# Mutating a minibinder against DNA polymerase III subunit gamma/tau

The target, from Marivirga DNA polymerase III subunit gamma/tau: MQERKLITFNEENIKLQLKEFLEKEKNNIGALSANALTNSFKLDGNSIIIQLTNLLEVDAIEQIKADLINYLRGAFGIAELQLNHEVSAQNAIERPYTPKEKLEAMMKKNPALEKLKEKFGLDTDF

The starting 84-residue minibinder: MPEYMRRLLQRLLRLAFGSTKRELERNREAILSDFRVRARRAAREEAEANGLFGEEARREQRRILRELMGQARELLRVMISAAD

Co-folded model of the target and the binder:
């Protein structure tokens, strides 16, 4: 008796497996990460390319990426399965400031930022 | 200041710095939700590193989590206020 099921690697089953992953890991995945996984995706061979909308979602996906890839590889039986992302170009053109200029402007706008940096020894070398 | 707190707040600072005011405002609770996952993990690891078990460990974990979330909310509030 074969206890394992072969799951076909297609868009419908990928959506189902992402939903199953979110439910299984609900205590280890925050809302930003969960929302990022609801975005559309493209297939390129054995690669899933998630269409993200901002850098917040990129950070969220990177946090869970290793666990998610391992889950999907096990579910589909594809050891070389990859998870990648693309980000909308819309967000890339709104910020002409250098990081240093932006930080200076932010500290002028709310001086509490410098106090927090000092309090926690935070590094502002972006 | 504990290294686990500095590390988590540093990550939040970098994330907030790379985002617009609008993005931060729209996603404030979601950002804190993801931070809480990291904070819970850090709290568990810290209690374990101190050799705590049972109810004592759970009390310390709750204390650490409350402190982390308080600082994260304050840092995010300041970053949003300072952003354009």
């Amino acid at each position: 008796m074969q206890e394992r099921k072969l799951i076909t690697f297609n868009e419908e089953n990928i959506k189902l497996q992402l939903k199953e992953f979110l439910e299984k890991e609900k205590n280890n995945i925050g809302a930003l990460s969960a929302n990022a996984l609801t975005n559309s995706f493209k297939l390129d061979g054995n690669s899933i390319i998630i269409q993200l909308t901002n850098l917040l979602e990129v950070d969220a996906i990177e946090q869970i990426k290793a666990d998610l890839i391992n889950y999907l590889r096990g579910a589909f039986g594809i050891a070389e399965l990859q998870l990648n992302h693309e980000v909308s170009a819309q967000n890339a053109i709104e910020r002409p400031y250098t990081p240093k200029e932006k930080l200076e402007a932010m500290m002028k706008k709310n001086p509490a930022l410098e106090k927090l940096k000092e309090k926690f020894g935070l590094d502002t070398d972006f | 200041m504990p290294e686990y707190m500095r590390r988590l707040l540093q990550r939040l600072l970098r994330l907030a710095f790379g985002s617009t005011k609008r993005e931060l405002e729209r996603n404030r609770e979601a950002i804190l939700s993801d931070f809480r996952v990291r904070a819970r993990r850090a709290a568990r690891e810290e209690a374990e590193a101190n050799g705590l078990f049972g109810e004592e460990a759970r009390r310390e974990q709750r204390r650490i989590l409350r402190e982390l979330m308080g600082q994260a909310r304050e840092l995010l509030r300041v970053m949003i206020s300072a952003a354009d």

The site includes the target's Gly30 to Ser33, a patch around Leu56, Asp59 and Gln63, and a largely hydrophobic stretch from Pro99 to Phe126. All structures and binding effects here come from computation, not measurement. Each step mutates the best design so far and is compared with it.

## Step 1: valine 78 to glutamine, methionine 79 to leucine

These helix 3 mutations are predicted to render the binder less potent. Gln78 adds hydrogen bonding to target Asn110, but binder Ser81 loses its own, and a polar amide now sits against target Leu113 and Leu116, possibly a poor trade. Leu79 keeps methionine's partners. The starting design stays.

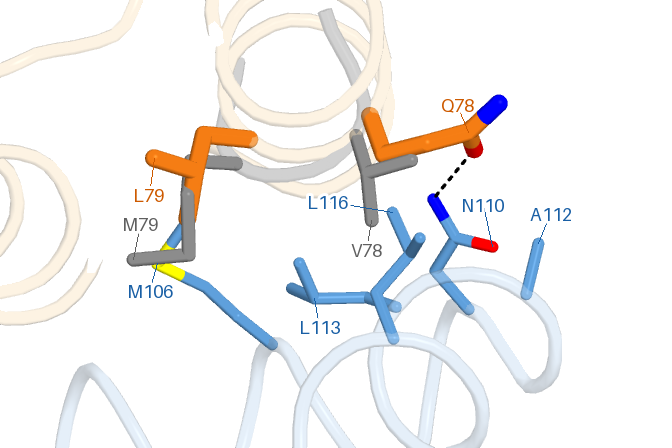
Valine 78 to glutamine and methionine 79 to leucine near target Asn110, Leu113 and Leu116, with old side chains gray, new ones orange and target residues blue. In every panel, a dashed line is a polar contact in that particular model; the discussion ignores those that don't recur across predictions.

## Step 2: leucine 13 to phenylalanine, alanine 82 to glutamate

After these mutations, the binder is expected to bind far more loosely. Phe13 in helix 1 reaches further, to target Leu103 and Thr124, and Glu82 hydrogen-bonds to target Asn110. However, the binder's tail loses its hydrogen bond and salt bridge to target Lys109, which may outweigh those gains. Both are dropped.

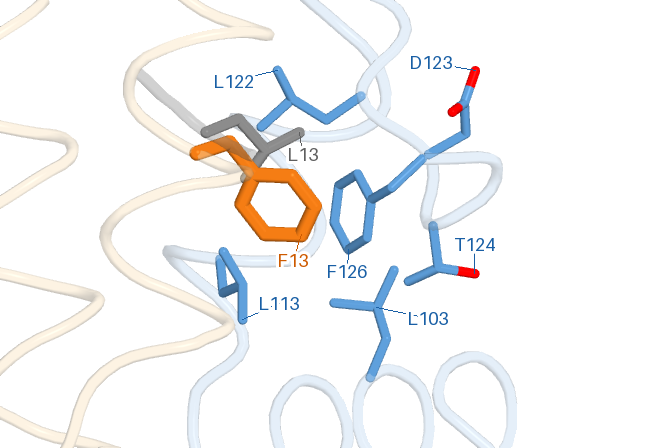
Leucine 13 to phenylalanine beside target Leu103, Leu122 and Phe126.

## Step 3: serine 19 to tyrosine, aspartate 34 to phenylalanine

Introducing this pair sharply decreases predicted affinity, and the complex can no longer be modelled reliably. Loop residue Ser19 rests against target Leu56, while Asp34 in helix 2 hydrogen-bonds to the backbone of target Ala31, Leu32 and Ser33. A phenyl ring cannot replace those bonds, though either mutation could be responsible. Neither stays.

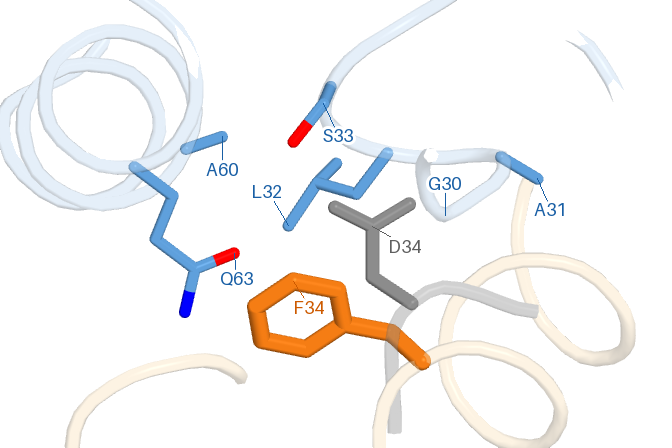
Aspartate 34 to phenylalanine near target Gly30 to Ser33.

## Step 4: leucine 15 to methionine, valine 78 to leucine

This variant is a weaker predicted binder. Met15 keeps leucine's contacts with target Leu56 and Asp59, but Leu78 loses target Leu116, and binder Ser81 again releases target Asn110. Compact valine may fit better here, so far as a paired change can tell. Both are discarded.

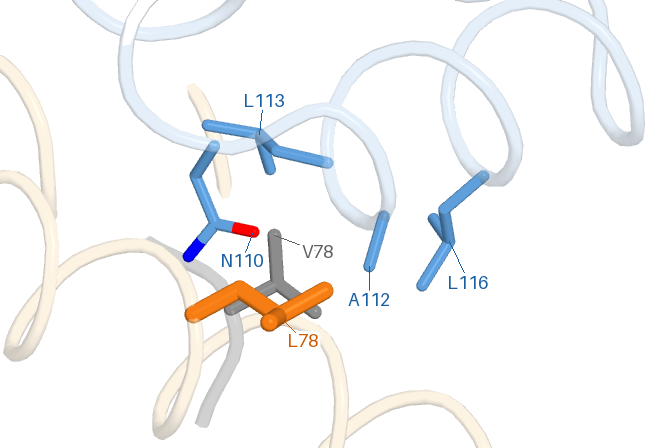
Valine 78 to leucine beside target Ala112, Leu113 and Leu116.

## Step 5: glutamine 10 to serine, leucine 24 to valine

In this variant, the binder's modelled hold is weaker. Gln10 in helix 1 hydrogen-bonds to the backbone of target Asp123; serine seems too short and only grazes target Leu122. Position 24 is peripheral either way. Neither is kept.

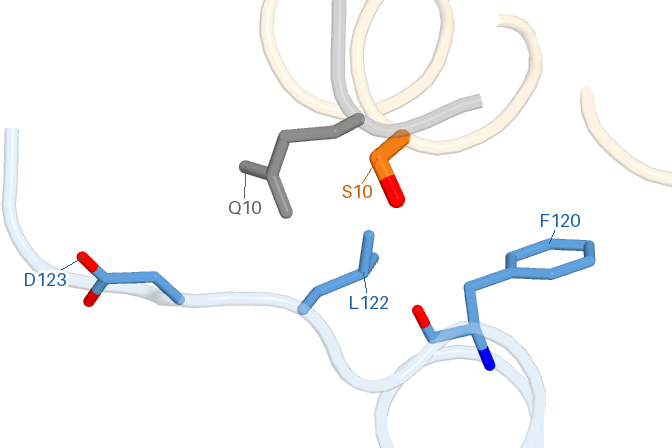
Glutamine 10 to serine near target Leu122 and Asp123.

## Step 6: phenylalanine 17 to isoleucine, aspartate 84 to proline

These mutations are predicted to render the binder more potent. Ile17 gives up target Met106 but stays nestled among Pro99, Lys102, Leu103 and Phe126. Terminal Pro84 trades a salt bridge with target Lys109 for contact with Lys102. Binder Leu13 now reaches target Leu103, and binder Ser19 hydrogen-bonds to target Lys102, suggesting a closer fit. Both carry forward.

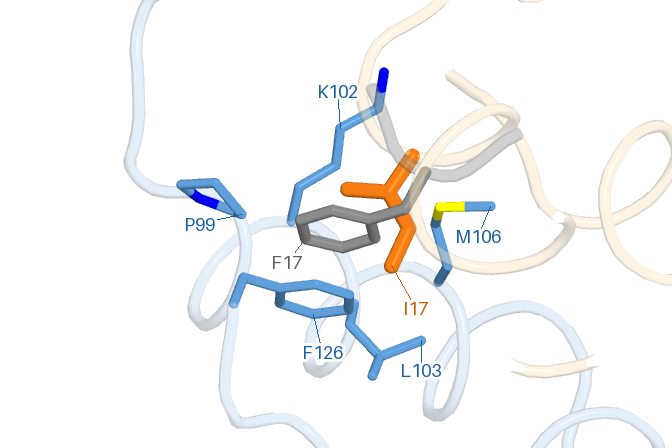
Phenylalanine 17 to isoleucine among target Pro99, Lys102, Leu103 and Phe126.

## Step 7: isoleucine 17 to leucine, serine 81 to aspartate

After this pair, the binder is predicted to bind about as before. Leu17 loses target Pro99 but keeps the other hydrophobic contacts, and Asp81 preserves serine's hydrogen bond to target Asn110. Neither is adopted.

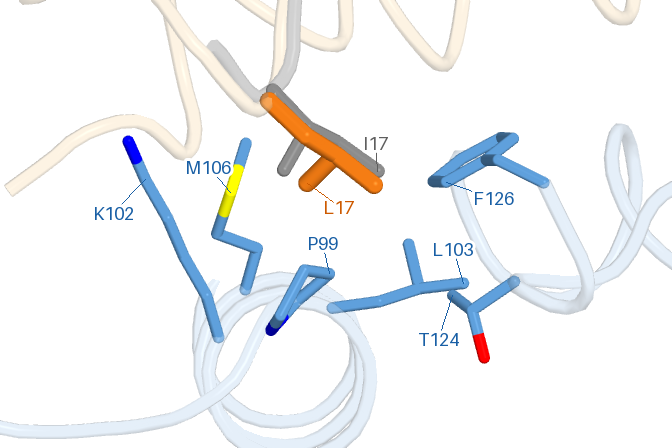
Isoleucine 17 to leucine beside target Pro99, Leu103 and Phe126.

## Step 8: glutamine 71 to histidine

Introducing histidine leaves predicted affinity essentially unchanged. Both side chains lean from helix 3 against target Phe120, and the ring apparently adds little. Gln71 stays.

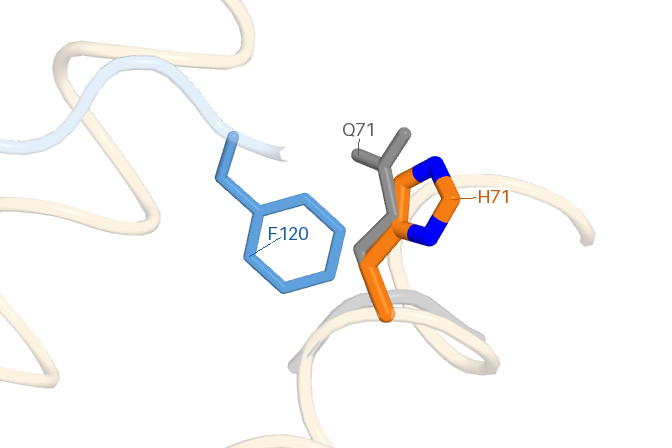
Glutamine 71 to histidine beside target Phe120.

## Step 9: alanine 16 to lysine, serine 33 to threonine

This variant is a much weaker predicted binder, with no dependable placement on the target. Binder Ala16 lies near target Lys102, so lysine could bring repulsion. Binder Ser33 hydrogen-bonds to the backbone of target Ala31, where threonine's extra methyl might interfere. Both are dropped.

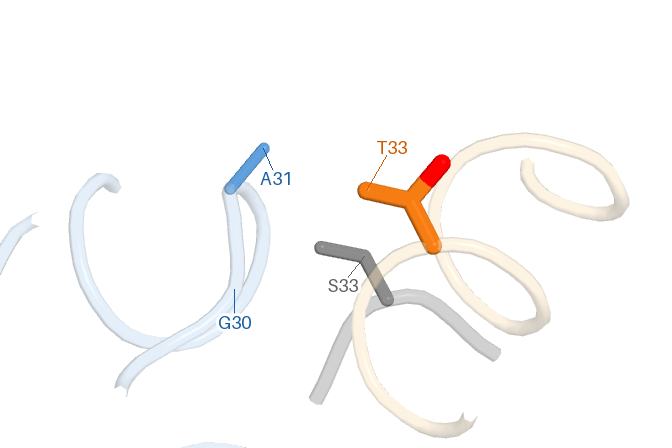
Serine 33 to threonine near target Gly30 and Ala31.

## Step 10: serine 33 to leucine, alanine 83 to tyrosine

With this pair, the binder's modelled hold is far weaker. Tyr83 in the tail gains contacts with target Lys102 and Met106, but binder Ile17 stops packing against that lysine. Leu33 cannot make serine's hydrogen bond to target Ala31. Together with step 9, this suggests that binder Ser33 matters, and both mutations are discarded.

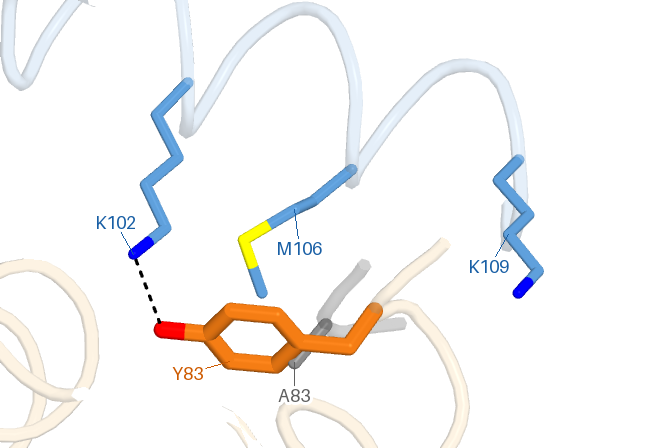
Alanine 83 to tyrosine beside target Lys102, Met106 and Lys109.

## Step 11: isoleucine 17 to valine, methionine 79 to alanine

These mutations are expected to render the binder more potent. Val17 keeps all of isoleucine's partners, while Ala79 largely withdraws from target Met106 and Leu113. Less bulk may let helix 1 settle, since binder Gln10 regains packing against target Asp123 and binder Leu15 reaches target Leu55. Both carry forward.

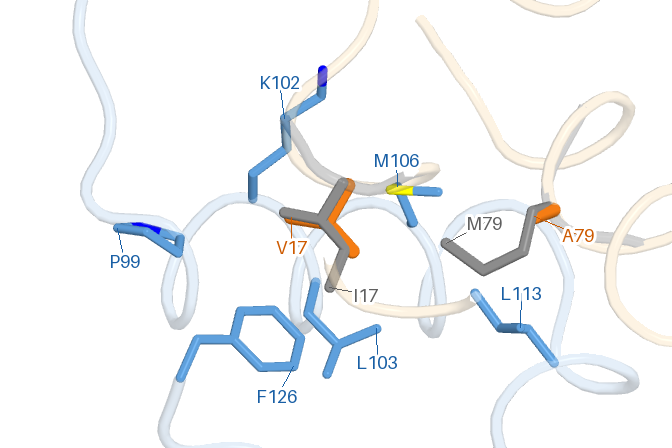
Isoleucine 17 to valine and methionine 79 to alanine near target Leu103, Met106 and Leu113.

## Step 12: leucine 13 to tryptophan, glutamate 23 to leucine

After these mutations, the binder is expected to bind much more loosely. Trp13 adds target Leu113 and a hydrogen bond to Asp123's backbone, and Leu23 in helix 2 adds target Leu56. The salt bridge to target Asp123 shifts from binder Arg6 to Arg14. The contacts don't clearly explain the drop, and neither mutation stays.

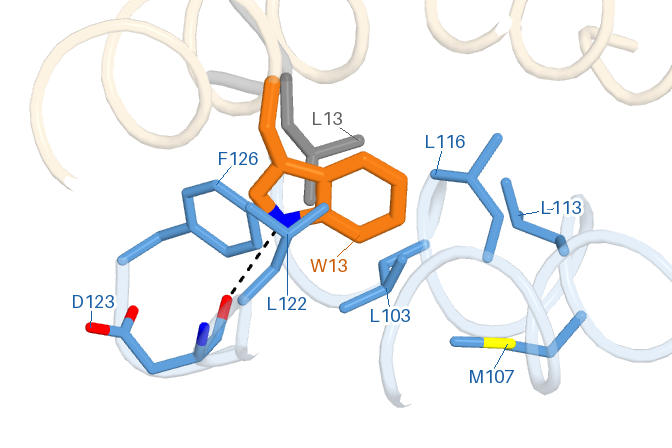
Leucine 13 to tryptophan among target Leu103, Leu113, Asp123 and Phe126.

## Step 13: leucine 13 to phenylalanine

Introducing phenylalanine alone leaves predicted affinity about the same. It keeps leucine's partners, target Leu103, Leu122 and Phe126. That casts suspicion on Glu82 in step 2, although the surrounding binder has since changed. Leu13 stays.

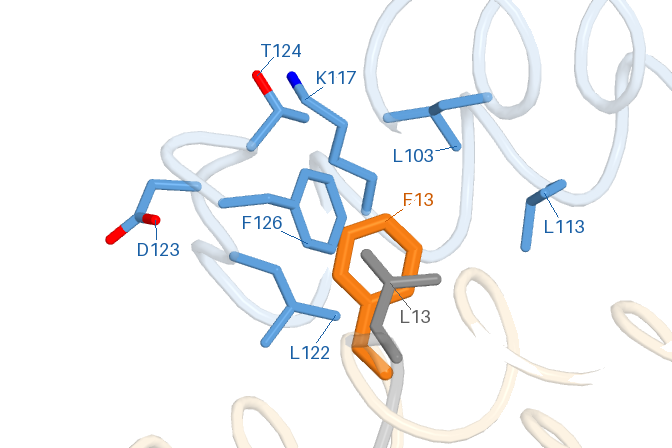
Leucine 13 to phenylalanine near target Leu103, Leu122 and Phe126.

## Step 14: arginine 38 to phenylalanine, leucine 75 to aspartate

This variant is a weaker predicted binder. Phe38 in helix 2 forfeits arginine's salt bridge to target Asp59 and hydrogen bond to Gln63. Asp75 in helix 3 nearly loses target Leu116, a poor partner for a carboxylate. Either mismatch could account for the result, and both are dropped.

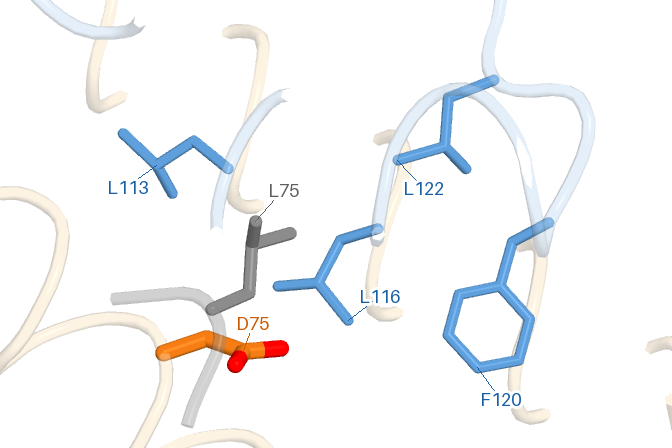
Leucine 75 to aspartate near target Leu113 and Leu116.

## Step 15: arginine 6 to histidine, alanine 30 to leucine

In this variant, the binder's computed hold is weaker. His6 in helix 1 hydrogen-bonds to the backbone of target Gly121 but gives up arginine's salt bridge to Asp123, a plausible cost. Leu30 finds no partners beyond alanine's. Neither is kept.

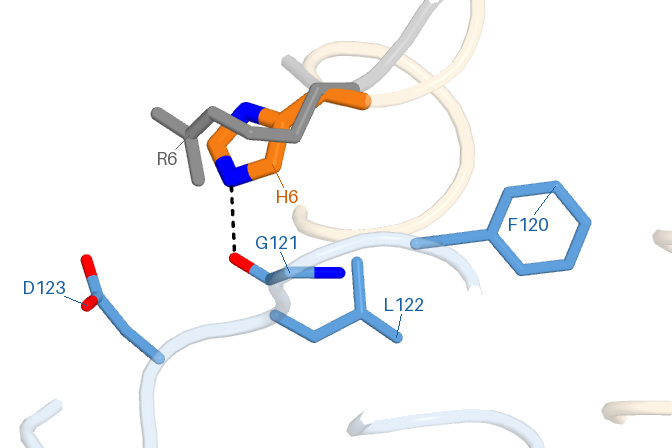
Arginine 6 to histidine beside target Gly121, Leu122 and Asp123.

## Step 16: aspartate 34 to asparagine

This mutation is predicted to render the binder more potent. Asn34 retains aspartate's hydrogen bonds to target Ala31, Leu32 and Ser33, and adds packing and hydrogen bonding with target Gln63. An amide can donate as well as accept, which probably lets it link the two patches. Asn34 carries forward.

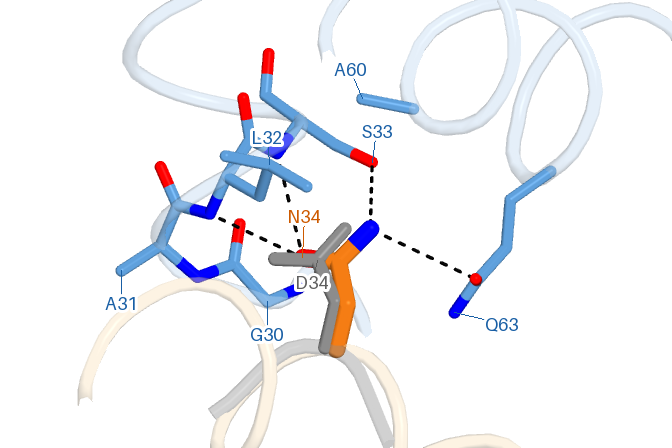
Aspartate 34 to asparagine near target Ala31, Leu32, Ser33 and Gln63.

## Step 17: valine 17 to glutamate, alanine 79 to leucine

After this pair, the binder is predicted to bind more loosely. Glu17 puts a charge against target Leu103 and Phe126 and loses packing with Pro99 and Lys102. Leu79 reaches target Leu113, but binder Leu13 loses target Leu103 and Phe126, suggesting a disturbed hydrophobic cluster. Both are discarded.

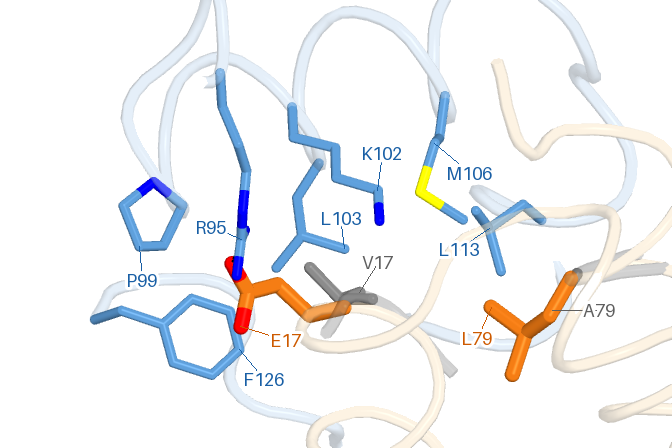
Valine 17 to glutamate and alanine 79 to leucine near target Leu103, Leu113 and Phe126.

## The final design

The best design overall comes from step 16 and is predicted to bind far better than the start, with a confidently modelled interface. It carries Val17, Asn34, Ala79 and Pro84.

Its sequence: MPEYMRRLLQRLLRLAVGSTKRELERNREAILSNFRVRARRAAREEAEANGLFGEEARREQRRILRELMGQARELLRVAISAAP

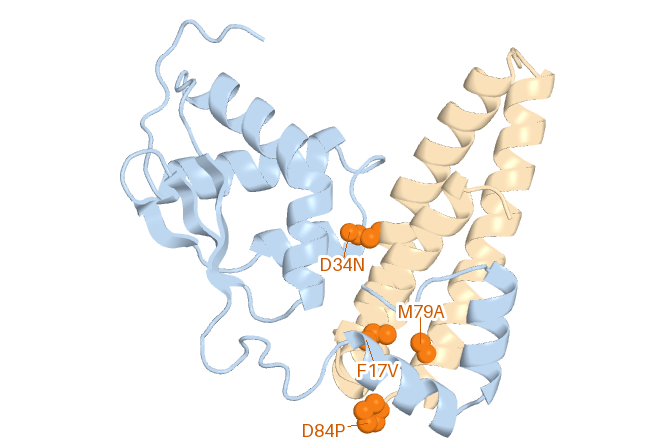
The final complex, with the target pale blue, the binder pale orange and side chains that differ from the start as orange spheres.

## What this target wants

The predictions favor modest hydrophobic side chains against target Leu103, Leu113, Leu116 and Phe126: leucine or phenylalanine at binder position 13, valine at 17, leucine at 75 and valine at 78. Alanine at 79 and proline at 84 accompany gains, though neither is tested alone.

They also favor well-placed polar groups. The clearest is binder Asn34, linking target residues 31 to 33 with Gln63. Binder Ser33 bonds to target Ala31, Arg38 to target Gln63, and Arg6 and Gln10 to target Asp123.

Avoid charges against the hydrophobic surface, bulk at binder positions 33 and 34, and swaps that sacrifice those polar links, bearing in mind that these warnings rest on paired mutations. Extra contacts from a larger side chain do not by themselves mean tighter predicted binding.